# Antibody mutants against an endonuclease domain-containing protein from *Flaviaesturariibacter amylovorans*

## The target surface

The antibody covered a mostly helical patch of the target, an endonuclease domain-containing protein. Much of the patch was greasy: Pro34, Ala37 and Leu38 on one side, Phe114, Ala115, Pro117 and Trp118 on another. Tyr42 and the loop residues Arg47 and Gln48 formed one edge, and Lys119 and Thr122 lay near the light chain.

Structures and binding outcomes alike were computed from modelled complexes, not measured, so whether any of these antibodies really binds is unknown.

Target: MEQNLEFYHYQQALSGNYAVLKQYAQRMRAAPTPAEALLWGYLRGSRQQGLHFRRQHVMYGYIVDFICLTRWLIVELDGGIHNRPDQQAWDAQRTLKLEAKGYQVLRYPNEAVFAAPWKVTTEIVAAALARPHRPLKGDQP

Each mutant was compared with the reference, the strongest predicted binder up to that point. The first reference was the starting antibody, numbered sequentially along each chain.

Starting antibody: VH: EVQLQQSGAELVKPGASVKLSCTASGFNFRIFFMHWVKQRPEQGLEWIGRILPLIGLTKYDPKFQGKATITADTSSNSAYLQLSSLTSEDTAVYYCSRSGYSGFLLYWGQGTLVTVSA VL: DIQMTQSPSSLSASLGGKVTITCKASQDISNELAWYQHKPGKGPRLLIHYASRLQPGIPSRFSGSGSGRDYSFSISNLEPEDIATYYCLQNYTGSTFGGGTKLEIK

Predicted complex (target, then binder):
């Protein structure tokens, strides 16, 4: 969890360097936090009503925890670091940028995922299905 | 195929402890809640508690706090129920169960009879 | 801690008939309620989840309804294999079974 804080600071410093962010995203996929591994177990393989989620996805100079590209939905898992004023400001600016691009951002504390991952996934699926559908690049007819 | 195989029947004396096992196969053991349920003929089904093996997180019905201890071993894909200070009230069939993706208890073991007799 | 009050505790009905069982939760459980069938010598069988959703492979003569704190379960066109004890289970916080309803067919 402390590695995620160091990563957020690095992400602020290296925003816009796609090749470096791709390498960090690969490492994060290889070593997920327990909450990420749990939620991914519920989301992967299109097992939530056929919705396709990706994890540790690089976009607009950021790495997002989970994304459903076709539904314009991002899901972020938060440890306790989000109570710090500097981290809260960074998160708010990041959220505004992603929302300006047309995405909805949902945030869940790790504790909520551990307590009832099915409730979290039900909320994520409901939010995703309420979003306009778009085809992925390469999924066009 | 999801399978839950429970340990065999136990005959134990009052005051002793017993540890029951439930060995899982056919799914990622670490990320599904494993539950224990007590069944007595006249008392019906009672939820004892659950564990998330990934992080060892447990939750118990208040009636079983101090009586039951639930553990899991991810290396053997096994969940355990330990019952302490046994009395005749602990004579029951004990089931393990795995939650489905909806959170409800979906897959069940065959049950383990525990008999507490002087 | 959520208490589940299930009624009645026992039922006797005729083949081809209909029975209804109720469960009342001590608080709003937002449809996080399931119905189980339990026969001697077997583990419980999930019939209905999320108050009204029929589990795959379960006959449509089983049904569930309700919301908030008040939930109902019905079996129509009773068959001999329906002799069992039926339980509701809340899954909103922890899990809690109702007291059970023993169904007999005369």
């Amino acid at each position: 969890m402390e590695q995620n804080l160091e990563f957020y600071h690095y992400q602020q410093a290296l925003s816009g360097n796609y090749a470096v962010l791709k390498q960090y995203a690969q490492r994060m996929r290889a070593a997920p936090t327990p909450a990420e591994a749990l939620l991914w177990g519920y989301l992967r393989g299109s097992r939530q009503q056929g919705l396709h989620f990706r994890r540790q996805h690089v976009m607009y100079g950021y790495i997002v925890d989970f994304i459903c590209l076709t539904r314009w939905l991002i899901v972020e898992l938060d440890g306790g670091i989000h109570n710090r004023p500097d981290q809260q400001a960074w998160d708010a600016q990041r959220t505004l940028k992603l929302e300006a691009k047309g995405y909805q951002v949902l945030r869940y504390p790790n504790e909520a995922v551990f307590a009832a991952p099915w409730k979290v996934t039900t909320e994520i699926v409901a939010a995703a299905l309420a979003r306009p559908h778009r085809p992925l690049k390469g999924d066009q007819p | 195929e999801v399978q839950l195989q429970q340990s065999g029947a136990e005959l134990v004396k009052p005051g002793a402890s017993v540890k029951l096992s439930c060995t899982a196969s056919g799914f990622n053991f670490r990320i599904f809640f494993m539950h224990w349920v007590k069944q007595r003929p006249e008392q019906g089904l009672e939820w004892i508690g659950r564990i998330l093996p990934l992080i060892g997180l447990t939750k118990y019905d208040p009636k079983f706090q101090g009586k039951a201890t639930i553990t899991a071993d991810t290396s053997s894909n096994s969940a355990y129920l330990q019952l302490s200070s046994l009395t005749s009230e602990d004579t029951a069939v004990y089931y393990c169960s795995r939650s489905g993706y909806s959170g409800f208890l979906l897959y069940w073991g065959q049950g383990t009879l525990v008999t507490v007799s002087a | 801690d959520i208490q589940m009050t299930q009624s009645p505790s026992s039922l006797s009905a005729s083949l081809g008939g209909k029975v209804t069982i109720t469960c009342k939760a001590s608080q709003d459980i937002s449809n996080e309620l399931a119905w189980y069938q339990h026969k001697p010598g077997k583990g419980p069988r999930l019939l209905i989840h999320y108050a009204s959703r029929l589990q795959p492979g379960i006959p449509s003569r089983f049904s569930g309804s309700g919301s908030g704190r008040d939930y109902s379960f019905s079996i129509s066109n009773l068959e001999p294999e329906d002799i069992a004890t039926y339980y509701c289970l809340q899954n909103y916080t922890g899990s809690t079974f109702g007291g059970g309803t023993k169904l007999e067919i005369k």

In it, heavy Ile31 and Leu52 rested on target Leu38, alongside the residues described below.

## The Tyr42 and Pro34 edges

The first mutant carried two edits in the third heavy loop, Y101R and S102V. Heavy Tyr101 had lain against target Tyr42 and Arg47, with a hydrogen bond to Arg47, while heavy Ser102 only grazed Trp118.

This mutant is expected to be a far weaker binder, and the reference stayed as it was. The model could not place it with confidence, so there were no new contacts to read. One likely problem was charge: Y101R set a positive side chain beside the target's own arginine.

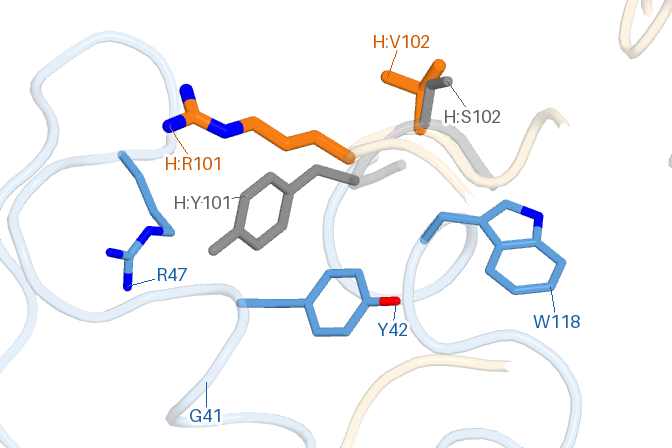
Heavy Y101R laid onto the earlier design's pose, near target Tyr42, Arg47 and Trp118, with the old side chain gray, the new one orange and target residues blue. These views use one predicted model apiece and draw its polar contacts as dashes; the text follows the consensus of the predictions, so the two can differ.

The next mutant combined heavy L54K with heavy S102L. Leu54, in the second heavy loop, had sat on target Pro34 and Leu38; Ser102 again had only a glancing contact with Trp118.

Prediction put it far below the reference, which was kept. No trustworthy pose emerged. Lysine probably suited position 54 poorly, since its charge would have faced a proline and a leucine, but the two edits were not separated.

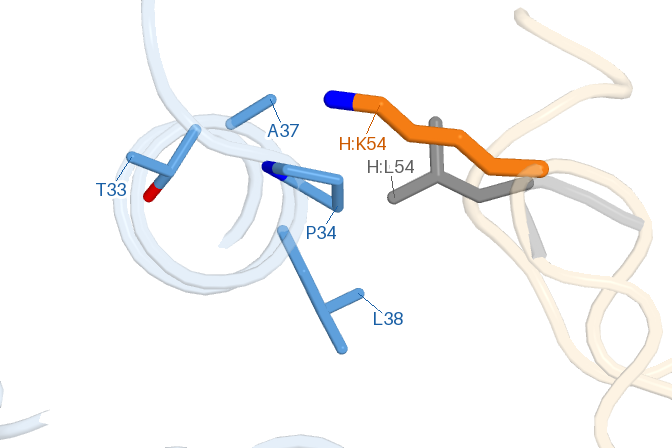
Heavy L54K laid onto the earlier design's pose, with target Pro34, Ala37 and Leu38.

## Around Phe114 and Trp118

Heavy F33Y and heavy L57Q came together in the next mutant. Phe33, in the first heavy loop, had packed against target Pro117 and Trp118, and Leu57 had covered Phe114.

The pair is expected to bind far more weakly, so the reference did not change. Its pose was too uncertain to show what replaced those contacts. L57Q may have contributed, by offering a polar side chain to greasy Phe114.

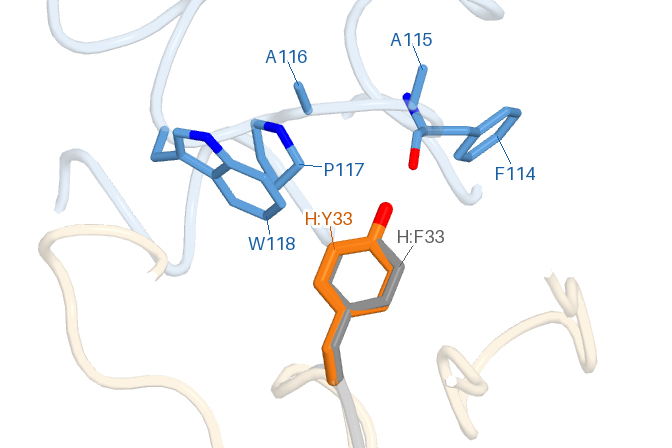
Heavy F33Y laid onto the earlier design's pose, with target Phe114, Pro117 and Trp118.

Another mutant paired heavy L54K with light Y92W. Leu54 had its contacts with Pro34 and Leu38, while light Tyr92, in the third light loop, made a hydrogen bond to target Lys119 through its own backbone.

Again the predicted binding was far weaker, and the reference was retained. The model gave no dependable placement. The charge of Lys54 against a greasy surface is a plausible cause; the effect of Trp92 could not be told apart from it.

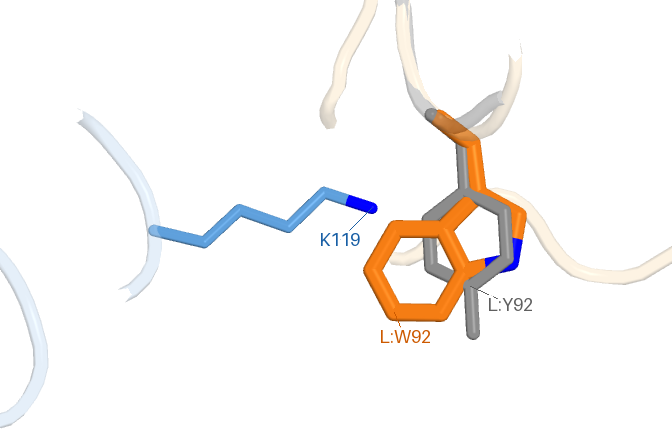
Light Y92W laid onto the earlier design's pose, beside target Lys119.

Heavy I55S and heavy G103K were tried next. Ile55 had bridged target Pro34 and Phe114, and Gly103 had come only lightly against Trp118.

A far weaker binder is expected, and the edits were not carried forward. The modelled complex was not reliable enough to list contacts. Serine is smaller and more polar than isoleucine, so it probably covered Pro34 and Phe114 less well, though G103K may have mattered too.

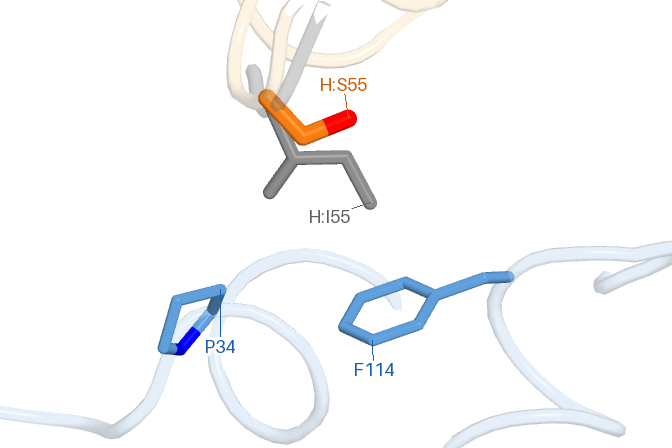
Heavy I55S laid onto the earlier design's pose, with target Pro34 and Phe114.

The following mutant held heavy R50W and heavy Y101D. The Arg50 side chain had formed a hydrogen bond to the backbone of target Ala115. Tyr101 still had its packing on Tyr42 and Arg47 and its bond to Arg47.

This too is predicted to be a far weaker binder, leaving the reference in place. Confidence in the pose was lost. Aspartate could in principle attract Arg47, but it is small and has no aromatic ring to lay on Tyr42, which may have cost more.

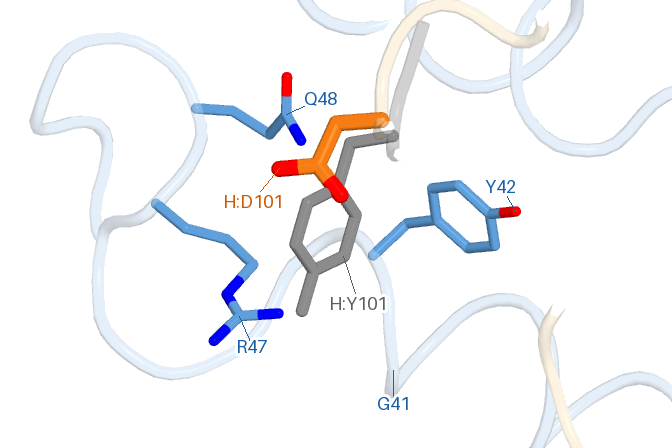
Heavy Y101D, with target Tyr42, Arg47 and Gln48.

## The light chain over Trp118 and Lys119

Light N91I was made alone. Asn91, in the third light loop, had touched target Trp118 and Lys119 only slightly.

The mutant is expected to be a stronger binder, and it became the new reference. Ile91 now packed on Trp118. With no other edit present, the gain can be assigned to this one, probably because a greasy side chain suits the tryptophan better than a polar amide does.

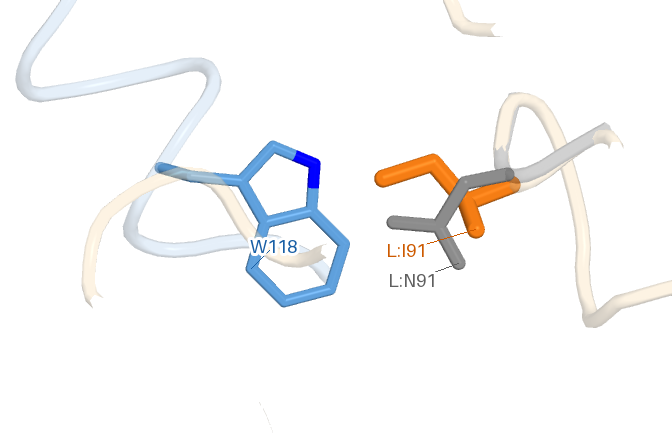
Light N91I, beside target Trp118.

On that new reference, heavy Y101F was joined with light Y92R. Tyr101 had both packing and a hydrogen bond at Arg47, plus packing on Tyr42; Tyr92 kept its backbone hydrogen bond to Lys119.

Predicted binding was about equal, and the reference was not replaced. Phe101 held on to Tyr42 but lost Arg47, Arg92 made only a weak contact with Lys119, and light Ile91 no longer packed on Trp118. Arginine facing lysine puts like charges together, a probable drawback. The contacts alone do not explain why these losses cost so little.

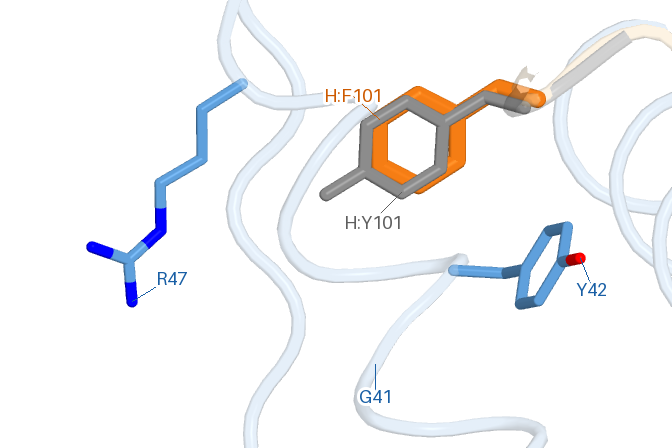
Heavy Y101F, with target Gly41, Tyr42 and Arg47.

## Between Pro34 and Trp118

Heavy F33Y returned, this time with heavy L54K. Phe33 lay on Pro117 and Trp118; in the current reference Leu54 packed on Pro34 alone.

The mutant is expected to be a far weaker binder, so neither edit was kept. No pose could be relied on. Lys54 again offered charge to a greasy proline, a likely fault, while the share due to Tyr33 remained unknown.

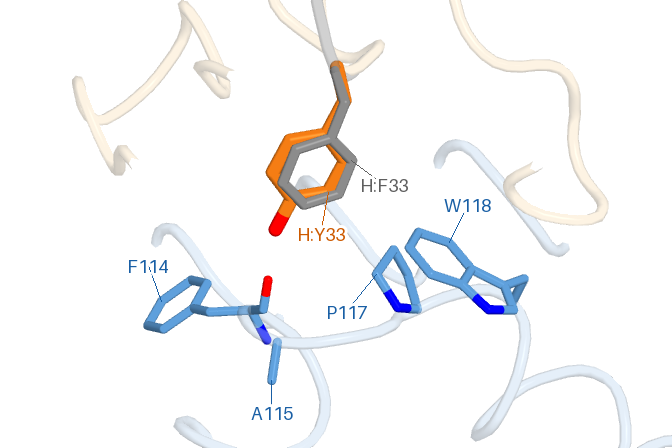
Heavy F33Y laid onto the earlier design's pose, with target Phe114, Pro117 and Trp118.

Next came heavy L54W with light I91V. Leu54 packed on Pro34, and Ile91 on Trp118.

Binding was predicted to be far weaker, and the reference held. The model found no convincing arrangement. Tryptophan is much larger than leucine and may not have fitted at position 54, whereas I91V was a small trim; still, the edits were tested only as a pair.

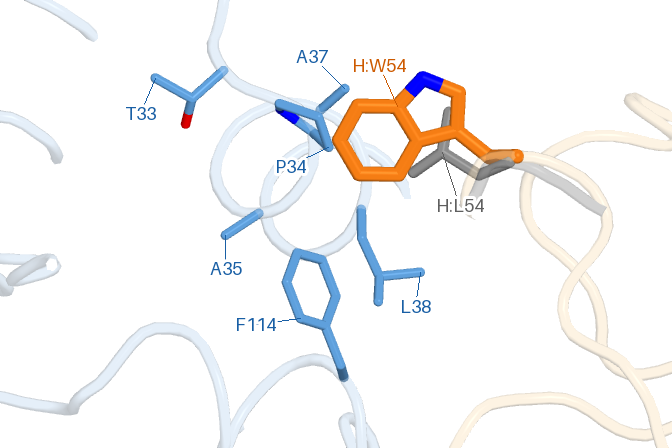
Heavy L54W laid onto the earlier design's pose, with target Pro34, Ala37, Leu38 and Phe114.

Heavy Y101F then reappeared beside light E32W. Tyr101 packed on Tyr42 and Arg47 and hydrogen-bonded to Arg47. Light Glu32, in the first light loop, had formed a salt bridge with Lys119 in the starting antibody, but in this reference it made only slight contact with Trp118 and Lys119.

The pair is expected to be a stronger binder, and both edits entered the reference. Phe101 still packed on Tyr42 and Arg47, without the hydrogen bond, while Trp32 spread over Trp118, Lys119 and Thr122. The larger aromatic surface at light 32 may explain the gain, although the pair was not split.

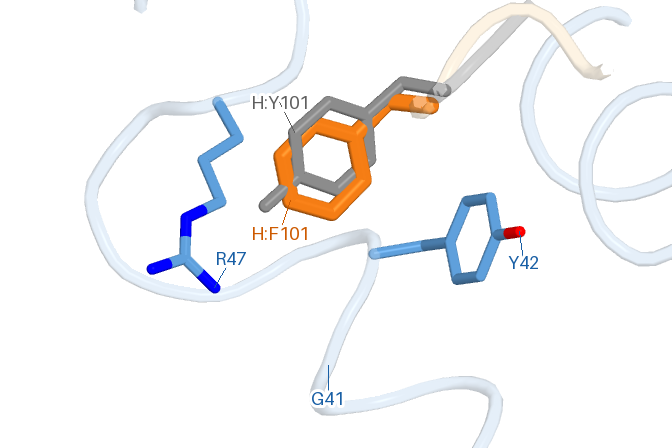
Heavy Y101F, with target Gly41, Tyr42 and Arg47.

Heavy F33H and heavy L54I followed. Phe33 packed on Pro117 and Trp118, and Leu54 on Pro34.

Together they are predicted to bind more strongly, and the mutant became the reference. His33 kept the packing and added a side-chain hydrogen bond to the backbone of Phe114. Ile54 stayed on Pro34, and neighbouring heavy Phe32 gained packing on Tyr42. Histidine, both aromatic and polar, probably helped, but the improvement belongs to the pair.

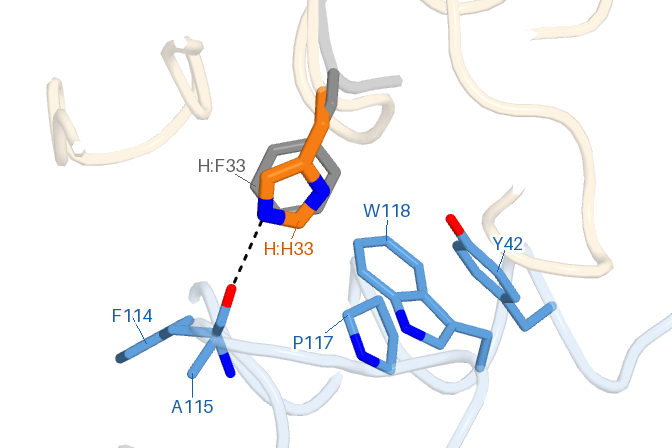
Heavy F33H, with target Phe114, Pro117 and Trp118.

## From Arg47 to Lys119

Heavy F101T was combined with light Y92W. Phe101 packed on Tyr42 and Arg47, and Tyr92 had its backbone hydrogen bond to Lys119.

This mutant is expected to be a weaker binder, and the reference was kept. Thr101 still met Tyr42 but no longer packed on Arg47. Trp92 preserved the hydrogen bond and added packing on Lys119, so the likelier weakness was the smaller, non-aromatic side chain at heavy 101.

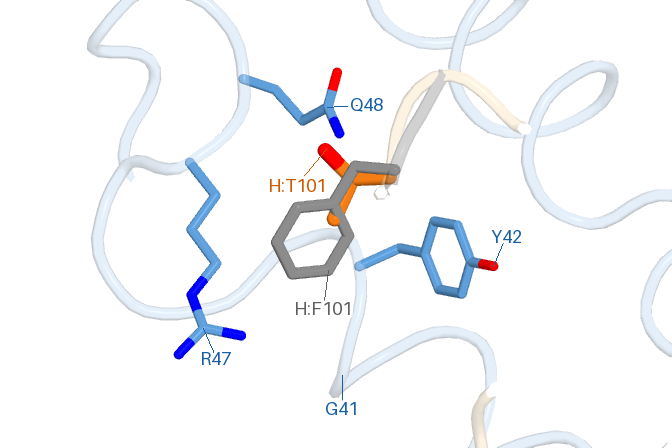
Heavy F101T, with target Tyr42, Arg47 and Gln48.

Heavy I55W and light W32H were paired in another mutant. Ile55 packed on Pro34 and Phe114; Trp32 covered Trp118, Lys119 and Thr122.

Predicted binding fell far below the reference, which went unchanged. Trp55 kept Phe114 but lost Pro34, and His32 only skimmed its three former partners. Elsewhere, heavy Phe32 left Tyr42 and heavy Leu52 left Leu38, while Ile31, Arg50 and Phe101 shifted to other neighbours. Histidine's smaller ring may have covered less at light 32, though so broad a shift cannot be pinned on one edit.

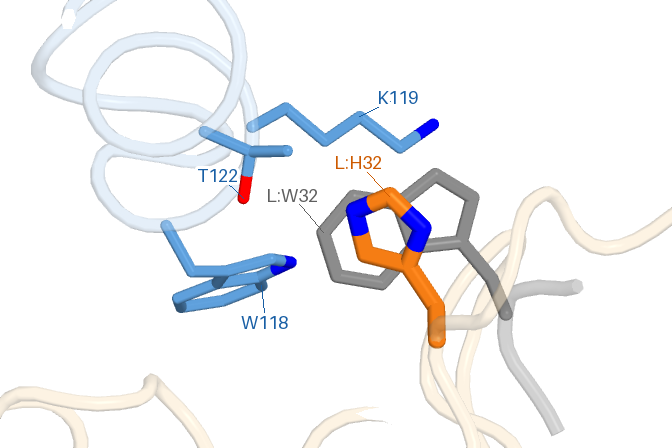
Light W32H, with target Trp118, Lys119 and Thr122.

## The heavy-chain centre

Heavy I54D was made by itself. Ile54 packed on target Pro34.

It is expected to be a weaker binder, and the reference did not move. Asp54 had only a faint contact with Pro34. Here the loss belongs to the one edit, and a charged side chain in place of a greasy one is the probable reason.

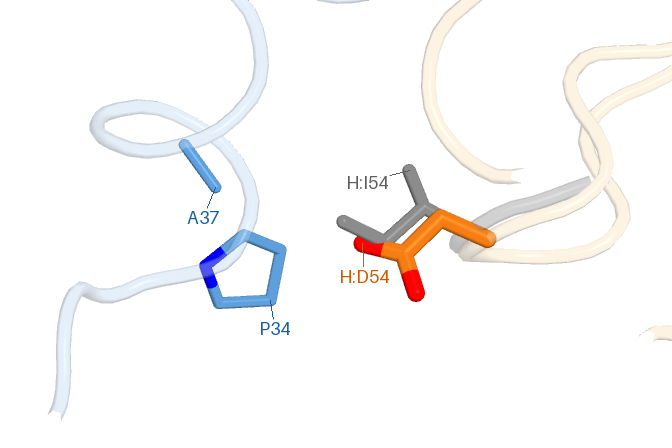
Heavy I54D, with target Pro34 and Ala37.

Heavy F32Y and heavy H33E were adjacent edits in the first heavy loop. Phe32 packed on Tyr42. His33 packed on Pro117 and Trp118, and its side chain hydrogen-bonded to the Phe114 backbone.

The double mutant is predicted to be a far weaker binder, and neither edit was adopted. Tyr32 was left with a marginal contact to Arg47. Glu33 kept Trp118 but lost Pro117 and the hydrogen bond. Exchanging an aromatic ring for a negatively charged chain at 33 probably hurt, with an unknown share from position 32.

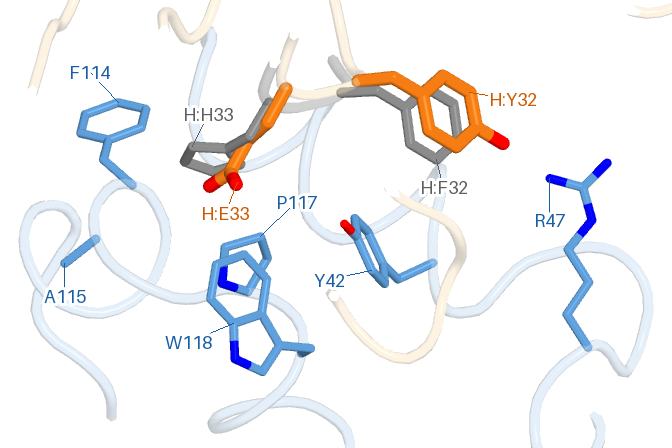
Heavy H33E and F32Y, with target Tyr42, Arg47, Phe114, Pro117 and Trp118.

Heavy R50N was also a single edit. The Arg50 side chain made a hydrogen bond to the backbone of Ala115.

Predicted binding was roughly unchanged, and the reference remained. Asn50 had no lasting contact with the target, perhaps because its side chain is shorter. The lost hydrogen bond therefore seems to have counted for little in the prediction.

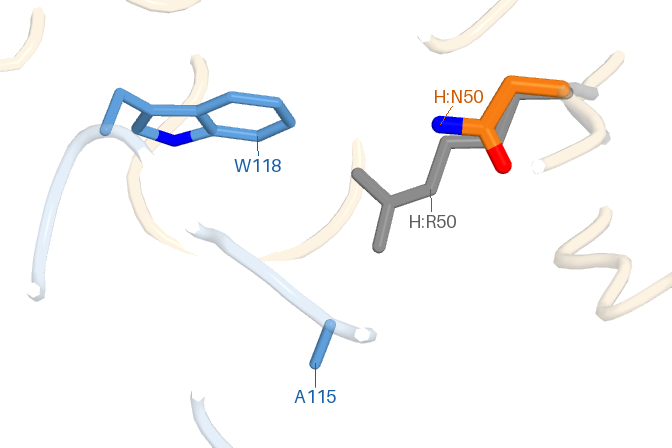
Heavy R50N, with target Ala115 and Trp118.

## The final antibody

The strongest predicted binder was the mutant that introduced heavy F33H and L54I. Relative to the starting antibody it also carried heavy Y101F and light N91I and E32W, and it is expected to be a far stronger binder.

Final antibody: VH: EVQLQQSGAELVKPGASVKLSCTASGFNFRIFHMHWVKQRPEQGLEWIGRILPIIGLTKYDPKFQGKATITADTSSNSAYLQLSSLTSEDTAVYYCSRSGFSGFLLYWGQGTLVTVSA VL: DIQMTQSPSSLSASLGGKVTITCKASQDISNWLAWYQHKPGKGPRLLIHYASRLQPGIPSRFSGSGSGRDYSFSISNLEPEDIATYYCLQIYTGSTFGGGTKLEIK

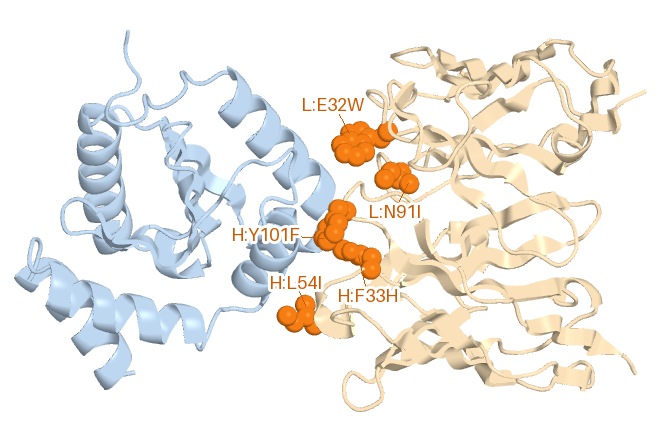
The whole final complex, with the target pale blue, the binder pale orange and the side chains that differ from the start as orange spheres.

## What this target wants from a binder

The predictions favor a greasy, partly aromatic binder surface. The clearest single lesson is at light 91, where isoleucine on Trp118 was better than asparagine. At light 32, tryptophan across Trp118, Lys119 and Thr122 looked favorable and histidine poor, but each was tested with another edit.

Heavy 54 needs a medium-sized greasy side chain against Pro34. Aspartate alone weakened predicted binding, and lysine failed in every pairing; tryptophan also did badly, in a pair. Isoleucine at heavy 55, touching Pro34 and Phe114, appears worth keeping, since serine and tryptophan both came with large losses, again in pairs.

Heavy 101 favors an aromatic side chain by Tyr42 and Arg47. Phenylalanine was tolerated without tyrosine's hydrogen bond, while arginine, aspartate and threonine all appeared in weaker mutants. At heavy 33, histidine combined packing with a hydrogen bond to Phe114's backbone; tyrosine and glutamate are less promising, with the same caution about paired edits.

Two polar contacts call for different handling. The bond from heavy Arg50 to Ala115 seems dispensable, as asparagine cost almost nothing. The one at light 92 comes from the binder's backbone and survived a change to tryptophan, so side chains there can be varied, though none tried gave a clear gain. Above all, the predictions advise against placing charge on the greasy ground around Pro34.